Designing a minibinder against ApaG

The target was the protein ApaG from Burkholderiales: MQHPTLHVDVHTHYLPHQSSPAQSQYRFAYTVRITNQGAQAAQIIARHWWIEDANNRTEQVRGLGIVGEQPLLEPGETYEYTSGCALQTPQGQMRGHYLCVTDEGDVFECAIAPFEFNTTAQDNVAEIHSPNQEARVLH

The starting binder, 66 residues long, was: QSKRDELLELIPDILKYLKKLGDEERIKSIEELEEILINSDEEVSEKEFVVIRRAFKKIIKEIKKQ

Modelled complex:
Amino acid sequence: MQHPTLHVDVHTHYLPHQSSPAQSQYRFAYTVRITNQGAQAAQIIARHWWIEDANNRTEQVRGLGIVGEQPLLEPGETYEYTSGCALQTPQGQMRGHYLCVTDEGDVFECAIAPFEFNTTAQDNVAEIHSPNQEARVLH
Amino acid sequence: QSKRDELLELIPDILKYLKKLGDEERIKSIEELEEILINSDEEVSEKEFVVIRRAFKKIIKEIKKQ
Repeated sequence: MQHPTLHVDVHTHYLPHQSSPAQSQYRFAYTVRITNQGAQAAQIIARHWWIEDANNRTEQVRGLGIVGEQPLLEPGETYEYTSGCALQTPQGQMRGHYLCVTDEGDVFECAIAPFEFNTTAQDNVAEIHSPNQEARVLH
Repeated sequence: QSKRDELLELIPDILKYLKKLGDEERIKSIEELEEILINSDEEVSEKEFVVIRRAFKKIIKEIKKQ
């Protein structure tokens, strides 16, 4: 198979100011970093997510683009975006994939390993960084 | 004719061809894209249309070389 290697890292954090725990409303941000580690340019054209809360309720989200964009990643390029997720429980999990197209027109999937949402996790701040990296360590 | 309908009209011949080849990976990808196009409430943007149609045209060129 001749598709690019897209590496996906996801970092999440809880948004207490946008949440209402008394009303079972827990909002999180997730920041996705996608790096093209292959030798071939790839464009992200669609996404498909499965989101599961702590009561085993599952929601699917799918659509064209990511946050209204269809990023084209040349070899070595990184694309980063932040989006939101709302759960009815203080913990949950999200997984899925992107659909991508190479510069030669080949369609492929880029899998995204499951990642967790949690209101009570403490981030090890090792303690850090620029404003977008600061969220990871100080939130 | 909407951009969504135009893309959807191309899929049956593409899938028939890919199934004849037994190209499981491309079949999976095209079927997922079909599901997204059918179930999405959002219009297909010009940028999305161009990229997807280009990918479909590549496969259609393969069919014509048969």

The site was a patch of target strands and nearby loops, where hydrophobic I45, L64, L99, V101 and V107 lay among polar residues such as H48, R62, Q70, H97 and E109. The binder met it mainly through helices 2 and 3. Nothing was measured at the bench; all structures and binding outcomes were computed. Each mutant was made from, and compared with, the best design so far, the incumbent.

1. The first mutant combined S29V in helix 2 with V44T in a loop, and its predicted affinity was much lower. The binder's S29 had rested against target V107, and its V44 against target L64. The mutant could not be placed reliably on the target, so neither substitution could be singled out.

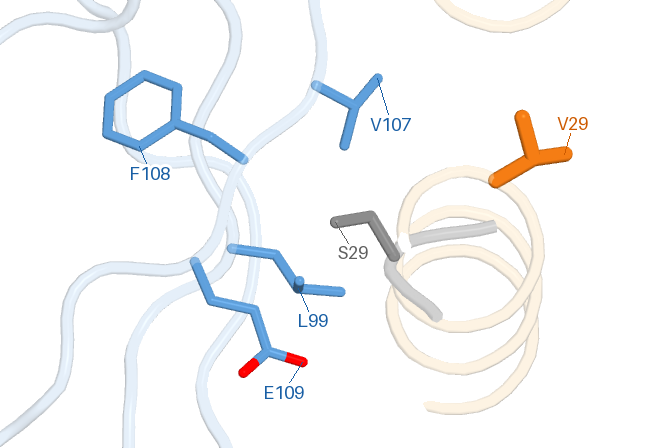
S29V, overlaid on the incumbent's pose near target L99, V107, F108 and E109, with the old side chain gray, the new one orange and target residues blue. The close-ups each come from a single predicted structure, whose polar contacts are dashed; a bond that most other predictions lack is treated as absent in the text.

2. E32T in helix 2, with A55L in helix 3, lowered predicted affinity. The binder's E32 had hydrogen-bonded to target H48 and H97, but threonine only grazed H97 and E109, probably for lack of reach. Leucine at 55 met target V107 instead of V101 and G105. Either change might have contributed.

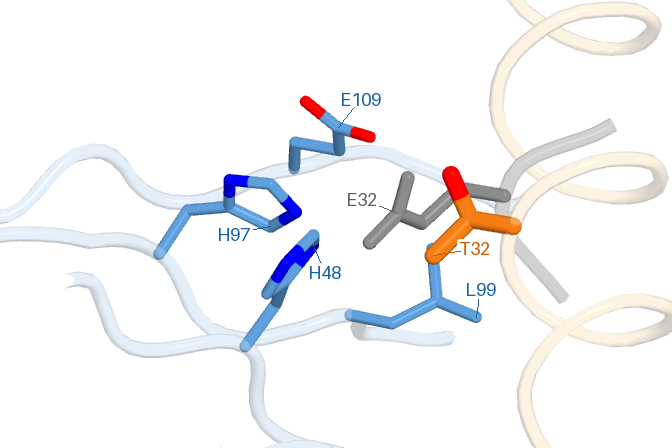
E32T beside target H48, H97, L99 and E109.

3. With S29Y alone, predicted affinity was higher. Serine had reached only target V107, whereas tyrosine lay across L99, V107, F108 and E109. Its ring plausibly buried hydrophobic surface that serine had left open, outweighing a few contacts lost elsewhere. This mutant became the incumbent.

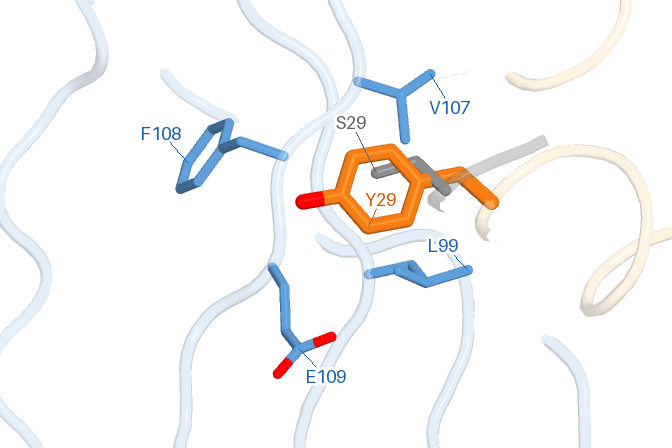
S29Y with target L99, V107, F108 and E109.

4. K47R, in helix 3, left predicted affinity essentially unchanged. Lysine and arginine both merely brushed target Q70, so exchanging these long cations apparently mattered little. The incumbent kept its lysine.

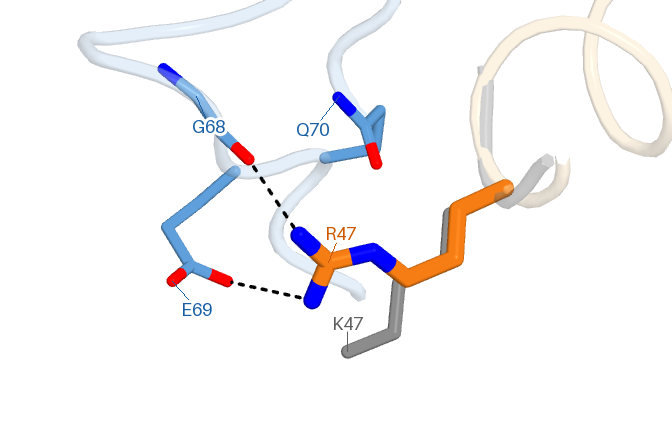
The binder's K47R near target G68, E69 and Q70.

5. L33H, in helix 2, brought a steep fall in predicted affinity. The leucine had nestled against target I45 and L99; with histidine, no dependable binding arrangement emerged. A flat, polar ring was probably a poor match for these aliphatic neighbors.

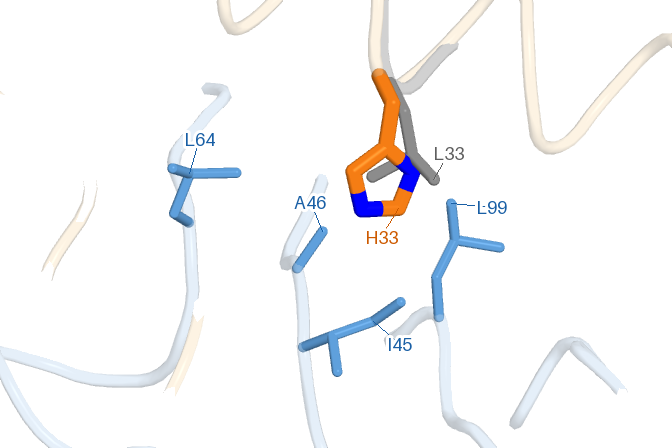
L33H, overlaid on the incumbent's pose, with target I45, A46, L64 and L99.

6. Predicted affinity was far lower for K28H, in helix 2, together with A55F. The binder's salt bridge from K28 to target E109 became a hydrogen bond. Phenylalanine leaned on target V107, where alanine had lightly touched V101, G105 and V107, and binder E32, L33 and K58 each lost contact with a partner. Weaker charge pairing or crowding by the ring could have been responsible.

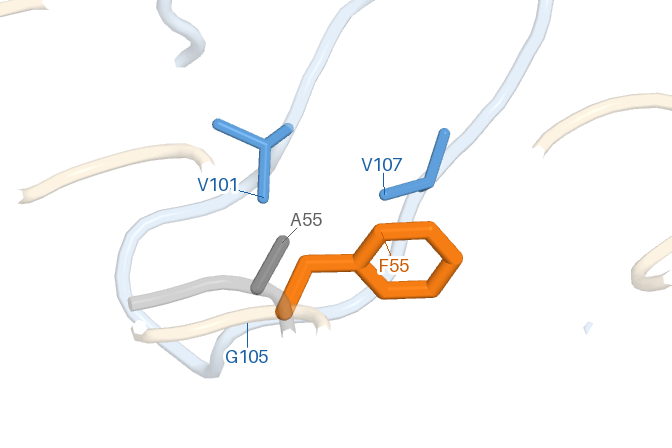
A55F facing target V101, G105 and V107.

7. Pairing E32Y with V51I, in helix 3, also gave much lower predicted affinity. The model found no convincing pose. Tyrosine removed the carboxylate that had bonded to target H48 and H97, while isoleucine enlarged a side chain resting on target Q43 and I45. This mutant could not separate the two effects.

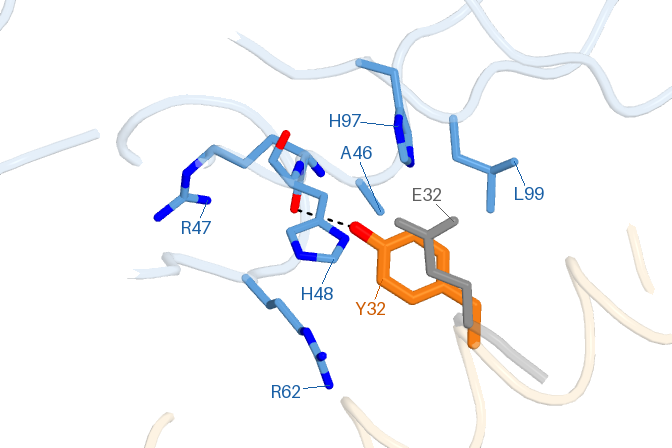
E32Y among target A46, R47, H48, R62, H97 and L99.

8. E32K and E35N, both in helix 2, sharply reduced predicted affinity. Lysine formed a salt bridge with target E109 but gave up the hydrogen bonds to the histidines. Asparagine kept only a hydrogen bond to target R62, where glutamate had made a salt bridge. The new charge pair apparently could not repay these losses.

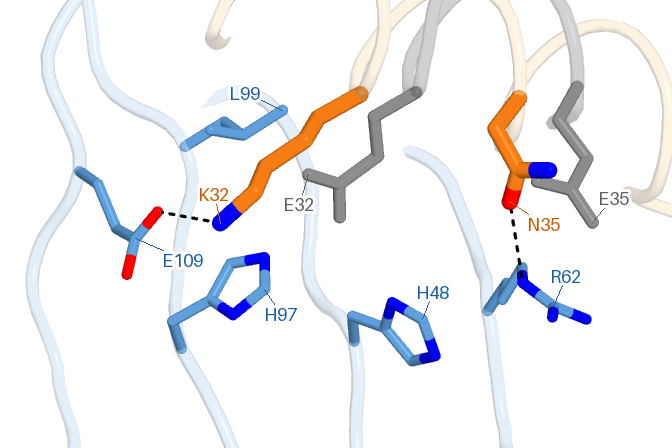
E32K and E35N with target H48, R62, H97, L99 and E109.

9. For E35R with K47R, predicted affinity came out lower. At binder position 35, attraction to target R62 gave way to neighboring positive charges, and binder E32 lost its hydrogen bond to target H48. Position 47 still just skimmed target Q70. Since K47R alone had been neutral, the charge reversal was the likely cause.

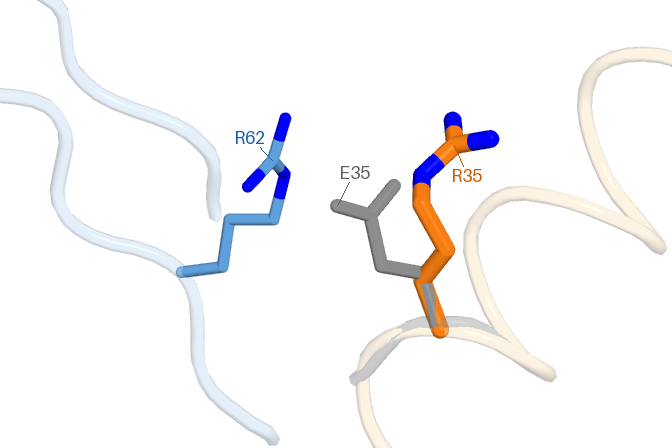
E35R next to target R62.

10. N39E, in helix 2, combined with V51I raised predicted affinity. Asparagine had lacked a steady partner, but glutamate formed a salt bridge with target R62. Isoleucine retained valine's contacts with target Q43 and I45 and extended to Q70 and V101. Both were plausible gains, and both entered the new incumbent. In hindsight, E32Y looked the likelier problem in mutant 7.

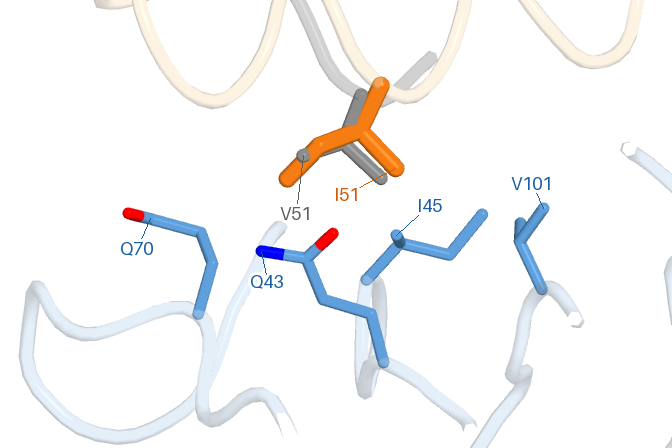
V51I with target Q43, I45, Q70 and V101.

11. Predicted affinity dropped heavily with E32D plus K58R, in helix 3. Aspartate still hydrogen-bonded to target H97 but no longer to H48. Arginine preserved lysine's salt bridge with target D106 and its hydrogen bond to the E104 backbone, though it fitted less closely against D106. Binder I51 also lost target V101. The shortened acid was a reasonable suspect, but it was not tested alone.

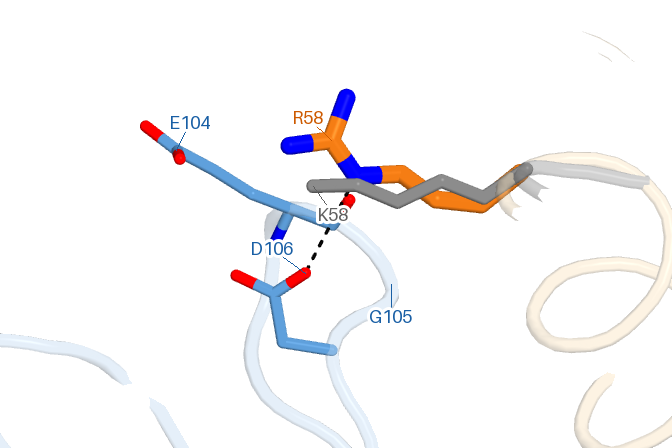
K58R beside target E104, G105 and D106.

12. E32F by itself made predicted affinity much lower. Phenylalanine could not reproduce glutamate's hydrogen bonds to target H48 and H97, and the binder's placement became uncertain. This isolated position 32 and suggested that hydrophobic bulk could not replace a well-placed carboxylate there.

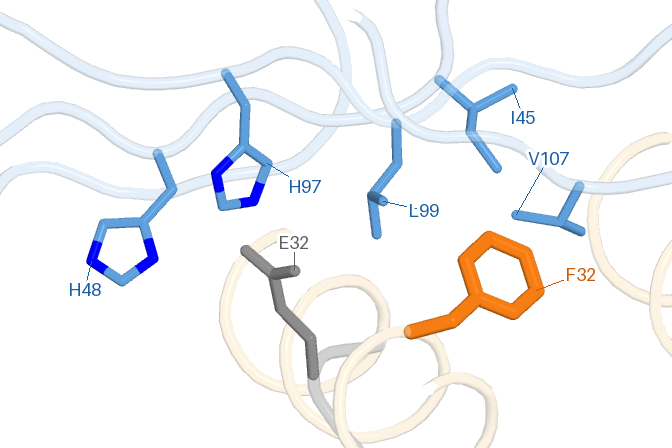
E32F, overlaid on the incumbent's pose, with target I45, H48, H97, L99 and V107.

13. The mutant carrying E35D and I36V, both in helix 2, had lower predicted affinity. Aspartate kept the salt bridge to target R62, and valine kept isoleucine's partners, target R62, G63 and L64. Elsewhere, binder I52 lost target L64, and binder E32 lay near the like-charged target E109. Shorter side chains may have shifted the fit, though the contacts offered no clear explanation.

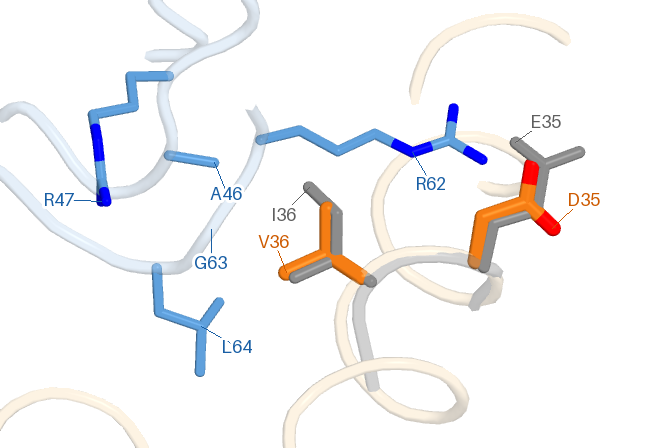
I36V and E35D near target A46, R47, R62, G63 and L64.

14. A55I made no appreciable difference to predicted affinity. Isoleucine added target V107 to alanine's contact with V101, but binder L33, I51 and K58 lost close contact with target I45, V101 and D106, respectively. Gains and losses seemed to cancel, and alanine stayed.

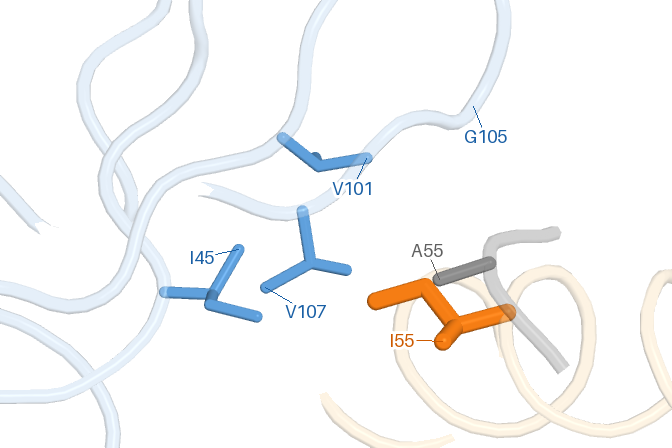
A55I with target I45, V101, G105 and V107.

15. With E39K and K47F, predicted affinity was far lower. No trustworthy pose was obtained. Lysine reversed a charge that had paired with target R62, and phenylalanine replaced a lysine at the fringe of target Q70. Repulsion from the arginine would have echoed mutant 9, but the ring might also have contributed.

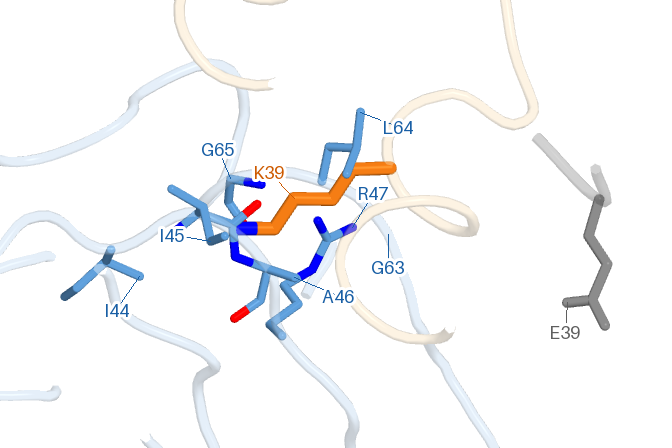
E39K, overlaid on the incumbent's pose, near target I44, I45, A46, R47, G63, L64 and G65.

16. S40T, in the loop after helix 2, and E48M, in helix 3, together yielded higher predicted affinity. Methionine surrendered glutamate's hydrogen bond to target Q70 but stayed against L64 and Q70 and reached I45, a hydrophobic setting that plausibly suited it better. Threonine grazed target L64, where serine had made no lasting contact. Binder L37 now met that leucine and E42 hydrogen-bonded to its backbone, while V44 and I52 lost touch with it. The pair shared the credit and was carried forward.

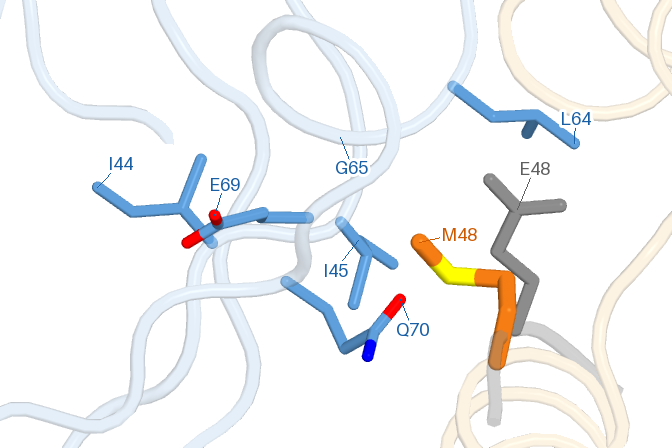
The binder's E48M with target I44, I45, L64, G65, E69 and Q70.

17. I36V with K47E resulted in much lower predicted affinity. Valine again kept target R62, G63 and L64. The binder's K47 had by now settled against target Q70, but glutamate only brushed Q43 and Q70, and binder M48 lost target L64. Looser packing around that leucine may have hurt, although I36V was never tested separately.

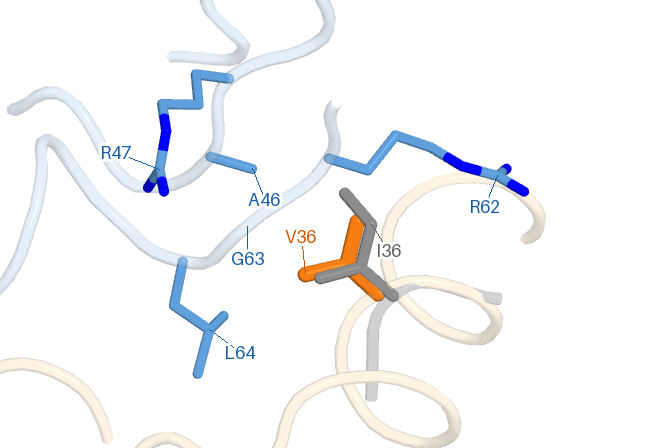
I36V beside target A46, R47, R62, G63 and L64.

Mutant 16 was the best design overall, carrying S29Y, N39E, S40T, E48M and V51I. Its interface was modelled with confidence, and its predicted affinity was far higher than that of the starting binder.

Its sequence was: QSKRDELLELIPDILKYLKKLGDEERIKYIEELEEILIETDEEVSEKMFVIIRRAFKKIIKEIKKQ

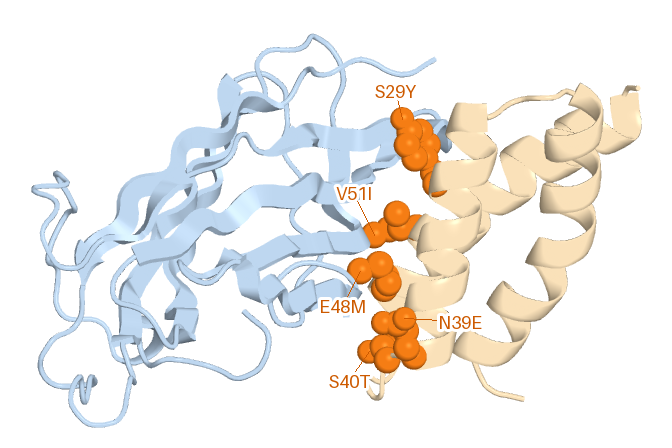
The final complex, with the target pale blue, the binder pale orange and side chains that differ from the start as orange spheres.

What did ApaG want from a binder? The predictions favored a hydrophobic center: tyrosine at binder position 29 over target L99, V107 and F108, and aliphatic L33, I36, L37, M48 and I51 across target I45, L64 and V101. Around it they favored matched polar groups, with binder E32 reaching target H48 and H97, binder E35 and E39 pairing with target R62, and binder K58 with target D106. Position 55 accepted alanine or isoleucine, and position 47 lysine or arginine.

The predictions argued against replacing binder E32, since every mutant that did so fared worse, and against histidine at 33. They also cautioned against positive charges facing target R62, shorter side chains at 35 and 36, and a ring at 55, although these were only tested alongside other substitutions.